# Mutational analysis of a minibinder against a TetR family regulator

The target is a TetR family transcriptional regulator from Vibrionaceae.

Target sequence: MNIAMIRYYFGNKAGLFEAMLRETLRPMQLQMQKLIDESNHDNFLDLMRTYYKEMAKVPKFPRLVAQVMNMPPSEVQRELLEKVFIDIAKPAQDVIFEKLIDHGVLRKDMDPKLCRISYISLMVFPFIAPPPLLALHGIELNEDFLNRLIEHNIQLMSEGFVNPTSTSKLQD

Starting binder sequence: SLEDEVKELVEELKKKIEIMKKLAEEYKKYSPIFAEYIESMAEYMGDVVEEVEEMLEKGEGDLRDLREALEYLRYLSQFFV

Predicted complex (target, then binder):
Amino acid sequence: MNIAMIRYYFGNKAGLFEAMLRETLRPMQLQMQKLIDESNHDNFLDLMRTYYKEMAKVPKFPRLVAQVMNMPPSEVQRELLEKVFIDIAKPAQDVIFEKLIDHGVLRKDMDPKLCRISYISLMVFPFIAPPPLLALHGIELNEDFLNRLIEHNIQLMSEGFVNPTSTSKLQD
Amino acid sequence: SLEDEVKELVEELKKKIEIMKKLAEEYKKYSPIFAEYIESMAEYMGDVVEEVEEMLEKGEGDLRDLREALEYLRYLSQFFV
Repeated sequence: MNIAMIRYYFGNKAGLFEAMLRETLRPMQLQMQKLIDESNHDNFLDLMRTYYKEMAKVPKFPRLVAQVMNMPPSEVQRELLEKVFIDIAKPAQDVIFEKLIDHGVLRKDMDPKLCRISYISLMVFPFIAPPPLLALHGIELNEDFLNRLIEHNIQLMSEGFVNPTSTSKLQD
Repeated sequence: SLEDEVKELVEELKKKIEIMKKLAEEYKKYSPIFAEYIESMAEYMGDVVEEVEEMLEKGEGDLRDLREALEYLRYLSQFFV
């Protein structure tokens, strides 16, 4: 028994792994396509809602994805995951947030790349956060908490943290 | 010892296999294909553990190779459990 035999097994299961990734991510793929086809407020927020809904059903899936993305590039699972990600996300990756700004969905003073990483952070981190970290903060990611968290994040994106009036006190 | 380390890894993987089988059963109603993937991996891990146990009993194989293989398999399966 050696590492080469284990790599051979995973090479033989490459088709099942890819099919599993594509089927599990299909709802996000469909919602991403809606956002591409019609870049509006509802579709923008529904992408995050879809992620929360689907990942809550299979919470080990987003953790698997995070693990595989941290594997060396030579691992079969890593290559397959990147292929799937490119097929699903590549069409929107570089331009969708620019379009959202141009269409007035997002504020014109926003940087599209900063919006993208903030959006991904709010969407993904709760599902990949180390369980001991959540426990130290007294957080249990049950259905009720996740439902409240998604609505909180929607509000946060829509209105921001900082009270706009606090900056008016600094103006002369 | 190295033999003790290999035996500990075997026992750790056996526990993980049982947890993965339960997870696959739970996931069947949400994602049958993900459940199939988890079950397939658990079955393979079981086959590896059985082979390693046979080799230990017979005093066969290189203990360093066995440890490295089991550690790699543990790494590949760490977030399923």

All structures here are computed, and the effects on binding estimated from them have not been tested experimentally.

## 1. Met41 to Thr

The starting binder is the first template, the best design so far on which mutations are made. Its Met41, which rests against target Phe10 from helix 2, becomes Thr. Carrying this mutation, the modelled complex appears about as stable as the template, which is retained. Thr41 still meets Phe10, so a shorter side chain seems sufficient, although binder Ser40 loses a hydrogen bond to target Tyr9.

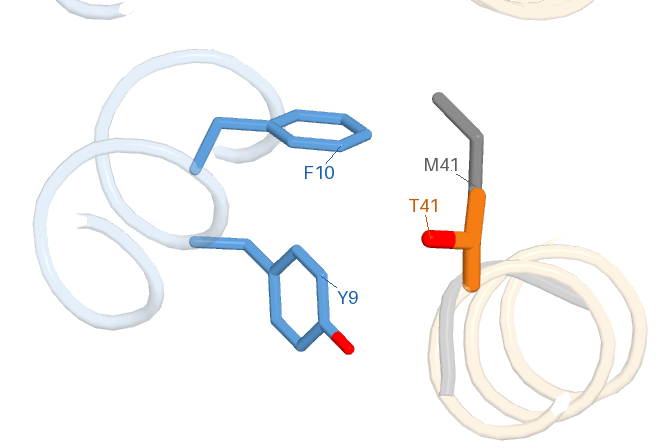
Met41 to Thr beside target Tyr9 and Phe10, with the old side chain gray, the new one orange and target residues blue. Here and below, any dashes link polar atoms that lie close in one sampled model; the description keeps to bonds found in a majority of the models.

## 2. Tyr72 to Ala and Leu76 to Gly

In helix 3, binder Tyr72 covers target Ile3, Ile6 and Arg7 and hydrogen bonds to Glu75. Binder Leu76 meets target Phe10 and forms a backbone hydrogen bond with Gln67. Mutating them to Ala and Gly is predicted to impair binding. Ala72 reaches only Ile6, and Gly76 scarcely grazes Phe10. Lost hydrophobic packing is the likely cause, perhaps compounded by glycine's poor helix propensity. Neither mutation is kept.

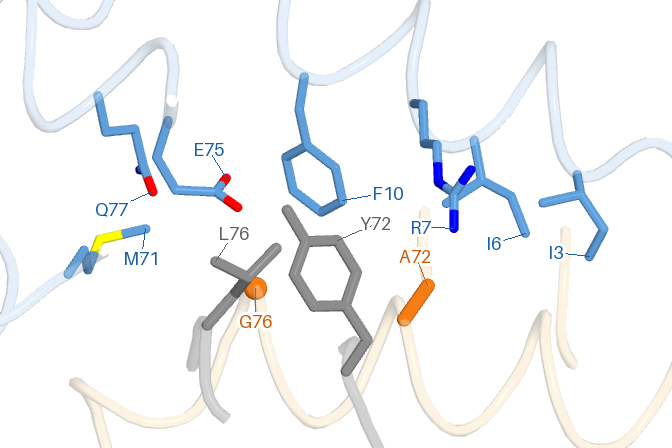
Tyr72 to Ala and Leu76 to Gly, with target Ile3, Ile6, Arg7, Phe10 and Glu75.

## 3. Phe34 to Gly and Tyr44 to Lys

This design replaces two aromatic residues of helix 2. Phe34 sits among target Met20, Val58, Lys60, Phe61 and Leu64, while Tyr44 lies against target Ile6 and Tyr9. The predicted verdict is a greatly impaired binder, and the template stands. Gly34 makes almost no contact, while Lys44 lies along target Tyr9, Phe10 and Lys13. The binder shifts, and its Tyr27 leaves target Pro59 and Lys60. Emptying a largely hydrophobic pocket is a plausible cause, but the two mutations cannot be separated.

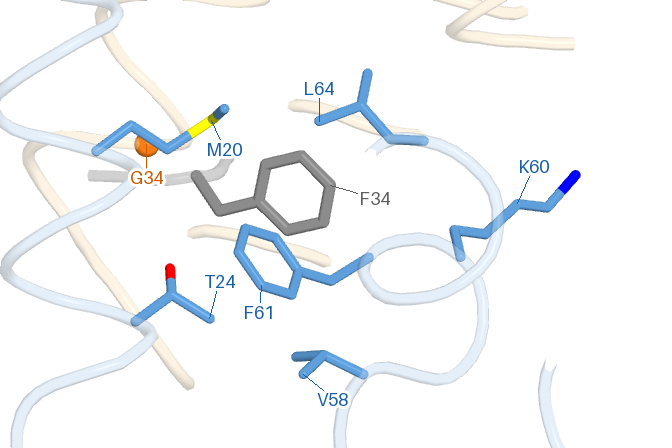
Phe34 to Gly, with target Met20, Val58, Lys60, Phe61 and Leu64.

## 4. Glu51 to Asp and Ala69 to Phe

Binder Glu51 in helix 2 only brushes target Met1 and Met5, while Ala69 in helix 3 fits against target Met1 and Asn2. With Asp and Phe in their places, the modelled complex appears less stable than the template and is set aside. Asp51 hydrogen bonds to target Tyr9, and Phe69 contacts Met5, Ile6 and Tyr9. Farther away, binder Phe34 loses target Leu64, and binder Tyr37 loses target Leu16. Accommodating the new contacts may therefore disturb established packing.

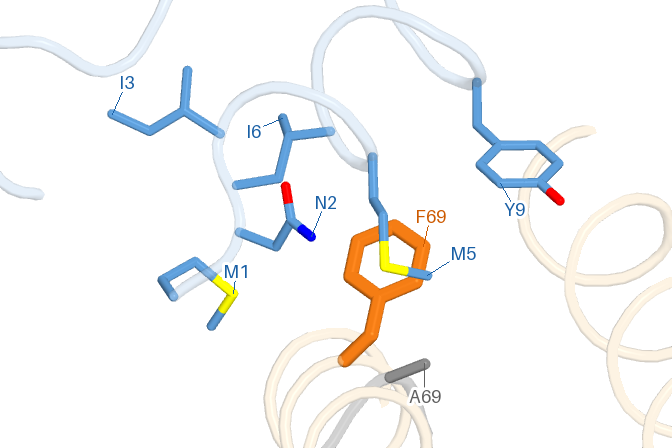
Ala69 to Phe, with target Met1, Asn2, Met5, Ile6 and Tyr9.

## 5. Tyr27 to Glu and Asp65 to Leu

Binder Tyr27 in helix 1 lies across target Val58, Pro59 and Lys60 and hydrogen bonds to the Lys60 backbone. Asp65 in helix 3 hardly reaches target Met1. Together, the mutations are expected to impair binding severely, and both are discarded. Glu27 only skims target Lys57 and Val58, and Leu65 remains peripheral. A flexible carboxylate probably cannot replace the ring and its hydrogen bond, though Leu65 may share responsibility.

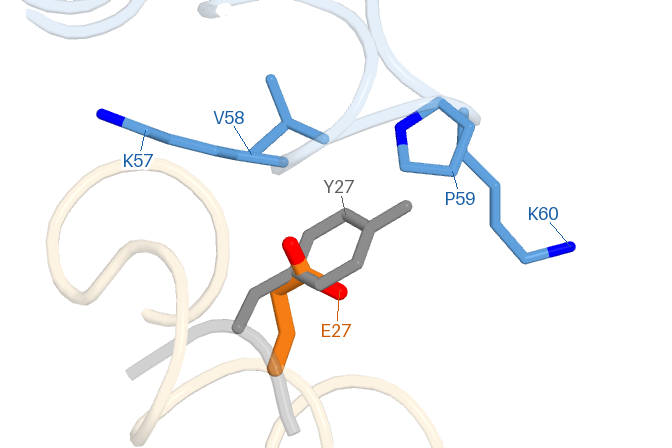
Tyr27 to Glu, with target Lys57, Val58, Pro59 and Lys60.

## 6. Tyr72 to Asp

Binder Tyr72, the partner of target Ile3, Ile6, Arg7 and Glu75, is now mutated alone, to Asp. The prediction is an impaired binder, so Tyr stays. Asp72 touches target Asn2 and Met5 instead, and binder Tyr75 and Leu76 lose their backbone hydrogen bonds to target Gln67. Consistent with design 2, the site seems to need a side chain large enough to span both isoleucines.

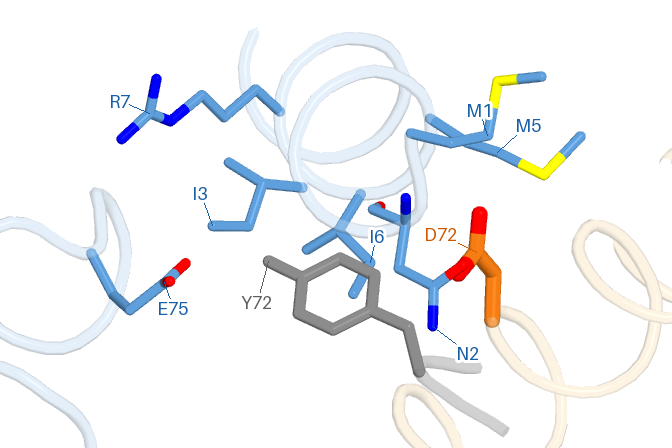
Tyr72 to Asp, with target Asn2, Ile3, Met5, Ile6, Arg7 and Glu75.

## 7. Leu66 to Tyr

Binder Leu66 in helix 3, in marginal contact with target Met1, becomes Tyr. The computed complex appears about as stable as the template, which is unchanged. Tyr66 settles against Met1, and binder Asp65 gains contact with target Asn2. Extra packing on this potentially mobile chain end may be worth little.

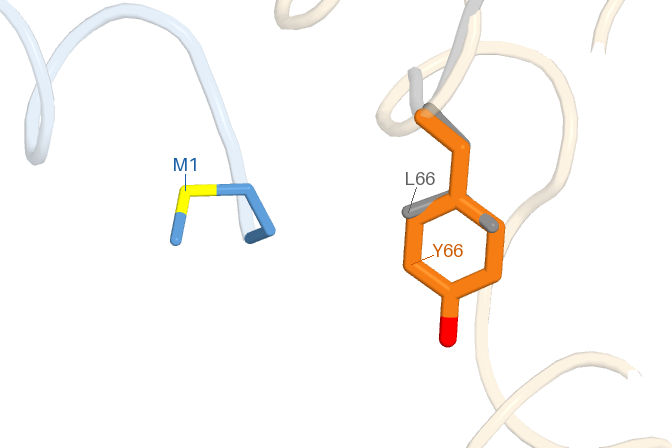
Leu66 to Tyr, with target Met1.

## 8. Ile33 to Glu

Binder Ile33 in helix 2 contacts target Leu16, Ala19, Met20 and Glu23. Mutation to Glu probably makes little difference to predicted binding, and Ile remains. Glu33 retains Met20 and Glu23, but brings like charges together. A new hydrogen bond between binder Ser31 and target Thr24 may compensate, though the contacts do not clearly explain this tolerance.

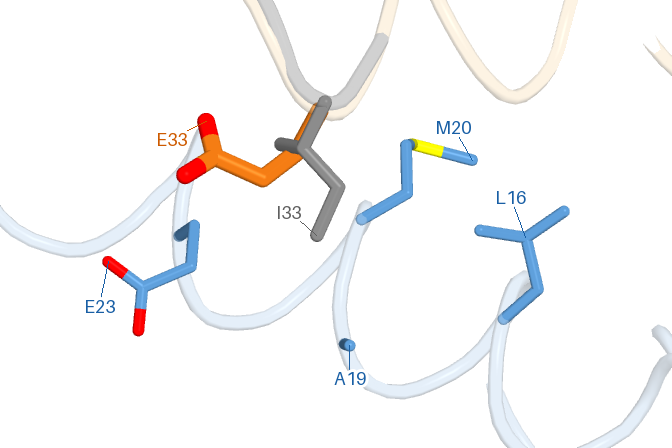
Ile33 to Glu, with target Leu16, Ala19, Met20 and Glu23.

## 9. Tyr37 to Val and Ser40 to Asp

In helix 2, binder Tyr37 contacts target Leu16, Phe17 and Met20 and hydrogen bonds to Gln77, while Ser40 hydrogen bonds to target Tyr9. The predicted verdict on the double mutation is an improved binder, which becomes the template. Val37 gives up Phe17 and Gln77, whereas Asp40 preserves the bonding to Tyr9 and adds a salt bridge to target Lys13. That charge pairing may explain the gain, although this design alone cannot establish it.

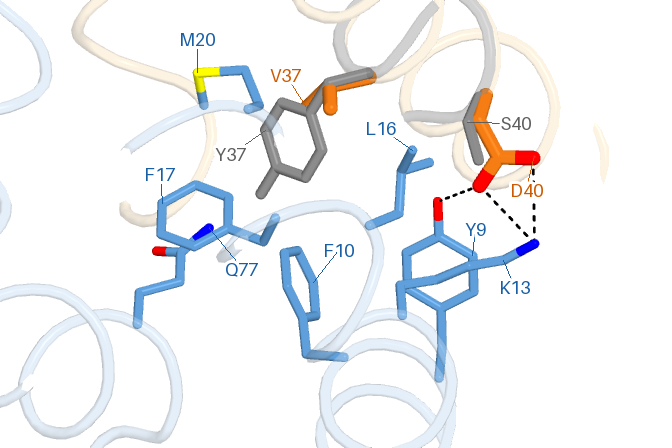
Tyr37 to Val and Ser40 to Asp, with target Tyr9, Lys13, Leu16, Phe17, Met20 and Gln77.

## 10. Phe79 to Pro

Near the end of helix 3, binder Phe79 now rests on target Leu64 and Gln67. Carrying Pro here, the modelled complex appears more stable than the template and replaces it. Pro79 keeps those partners and adds target Arg63. Binder Tyr75 regains its backbone hydrogen bond to Gln67, and Tyr44 reaches target Phe10. The compact ring may seat the helix more favorably, and proline should be less disruptive so near the terminus.

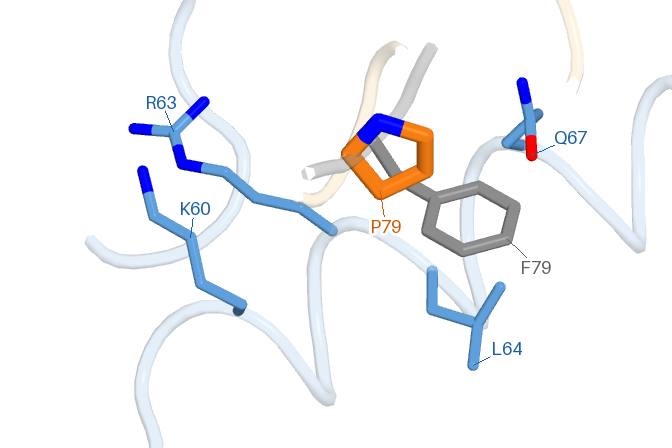
Phe79 to Pro, with target Lys60, Arg63, Leu64 and Gln67.

## 11. Val37 to Tyr

Binder Val37, which touches target Leu16 and Met20, reverts to Tyr. This is expected to leave binding essentially unchanged, so Val stays. Tyr37 recovers target Phe17 and the hydrogen bond to Gln77 without evident benefit. The equivalence suggests that Asp40 supplies the gain in design 9.

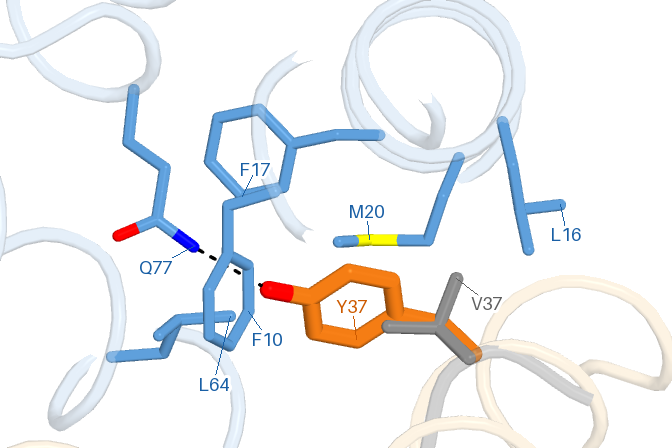
Val37 to Tyr, with target Leu16, Phe17, Met20 and Gln77.

## 12. Pro79 to Gln

Binder Pro79, set against target Arg63, Leu64 and Gln67, becomes Gln. The computed result is a greatly impaired binder, and Pro is retained. Gln79 forms a backbone hydrogen bond with Gln67 but loses Arg63. Binder Tyr44 and Glu68 also separate from target Phe10 and Ile3, respectively. A flexible polar chain may suit the Leu64 surface less well than a ring does.

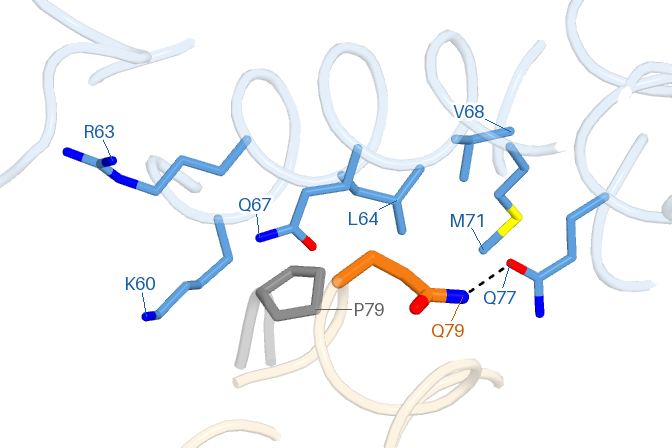
Pro79 to Gln, with target Arg63, Leu64 and Gln67.

## 13. Val37 to Tyr and Met41 to Gln

Binder Val37 contacts target Leu16 and Met20, and Met41 contacts target Phe10. With both mutated, the modelled complex appears about as stable as the template, so neither mutation is adopted. Tyr37 again reaches target Phe17 and Gln77, and Gln41 still meets Phe10. As with Thr in design 1, position 41 seems to accept a neutral polar residue that maintains this contact.

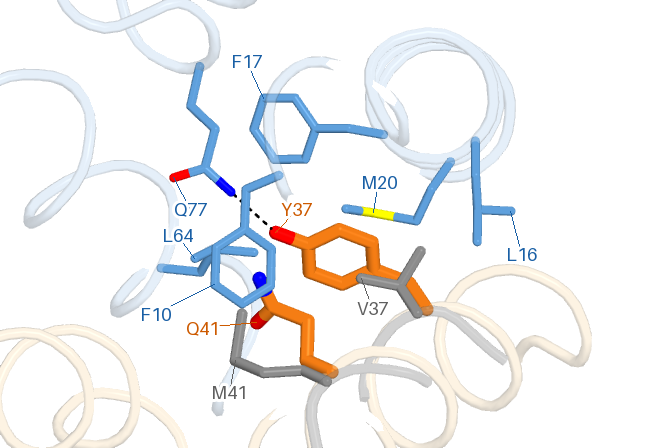
Val37 to Tyr and Met41 to Gln, with target Phe10, Leu16, Phe17, Met20 and Gln77.

## 14. Asp65 to Glu and Pro79 to Asn

Binder Asp65 lightly touches target Met1 and Asn2, while Pro79 engages target Arg63, Leu64 and Gln67. The paired mutations are predicted to impair binding and are dropped. Glu65 has no persistent contact. Asn79 meets target Leu64 and Val68 and hydrogen bonds to Gln77, but leaves Arg63 and Gln67. Binder Tyr44 and Glu68 lose the same contacts as in design 12, again suggesting that an amide fits poorly at 79, although Glu65 may contribute.

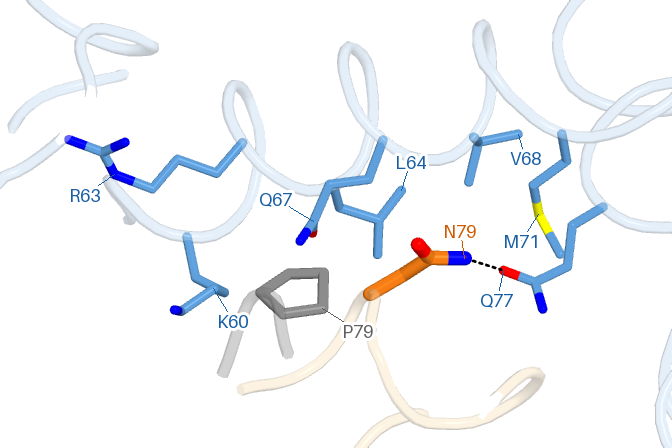
Pro79 to Asn, with target Arg63, Leu64, Gln67, Val68 and Gln77.

## 15. Pro79 to Tyr

Tyr now replaces binder Pro79 against target Arg63, Leu64 and Gln67. The predicted verdict is a roughly equivalent binder, leaving Pro in place. Tyr79 loses Arg63 but spreads over target Leu64, Gln67, Val68 and Gln77, with a hydrogen bond to Gln77 and a backbone one to Gln67. Contact with Arg63 thus seems dispensable. Ring packing combined with polar bonding may explain why Tyr matches Pro where Phe and the amides fall short.

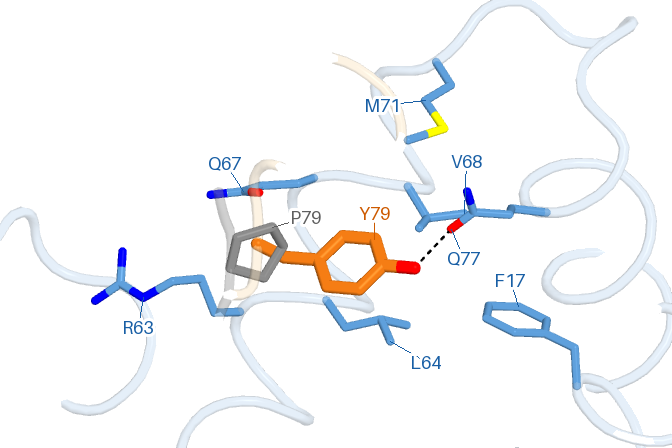
Pro79 to Tyr, with target Arg63, Leu64, Gln67, Val68 and Gln77.

## 16. Leu66 to Ile

Binder Leu66, only just within reach of target Met1, becomes Ile. The computed complex appears about as stable as the template, which is kept. Ile66 is equally marginal, although binder Met55 gains contact with Met1. As in design 7, this position seems too peripheral to matter much.

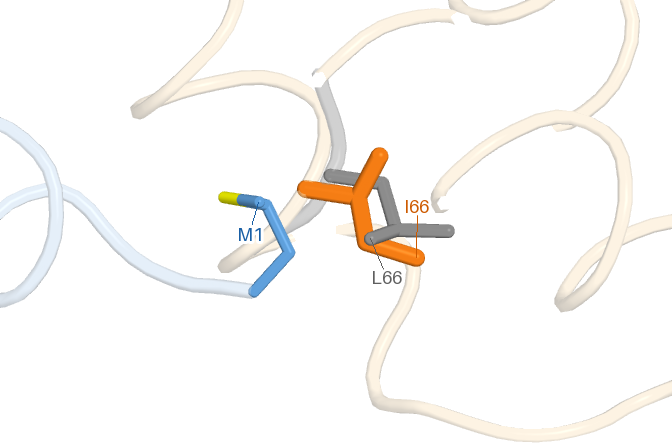
Leu66 to Ile, with target Met1.

## The resulting binder and the target's preferences

The best binder is design 10, which carries Tyr37 to Val, Ser40 to Asp and Phe79 to Pro. It is predicted to bind far better than the starting sequence, and its interface is modelled with confidence.

Final binder sequence: SLEDEVKELVEELKKKIEIMKKLAEEYKKYSPIFAEVIEDMAEYMGDVVEEVEEMLEKGEGDLRDLREALEYLRYLSQPFV

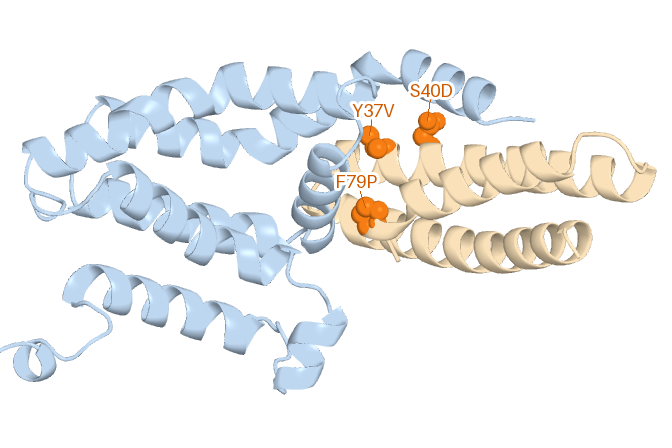
The final complex, with the target pale blue, the binder pale orange and side chains that differ from the start as orange spheres.

The predictions favor a binder built around aromatic contacts. The clearest case is Tyr72, over target Ile3, Ile6 and Arg7. Paired mutations also support keeping Tyr27 on target Val58 to Lys60, Phe34 in the pocket around target Met20 and Phe61, and Tyr44 and Leu76 near target Phe10. Beyond these, the models prefer Asp40 opposite target Lys13, and Pro or Tyr at 79 against target Leu64 and Gln67.

Binder positions 33, 37, 41 and 66 tolerate the alternatives tried. The predictions argue against replacing the aromatic anchors with small or charged residues, placing an amide side chain at 79, or combining a bulky residue at 69 with Asp51.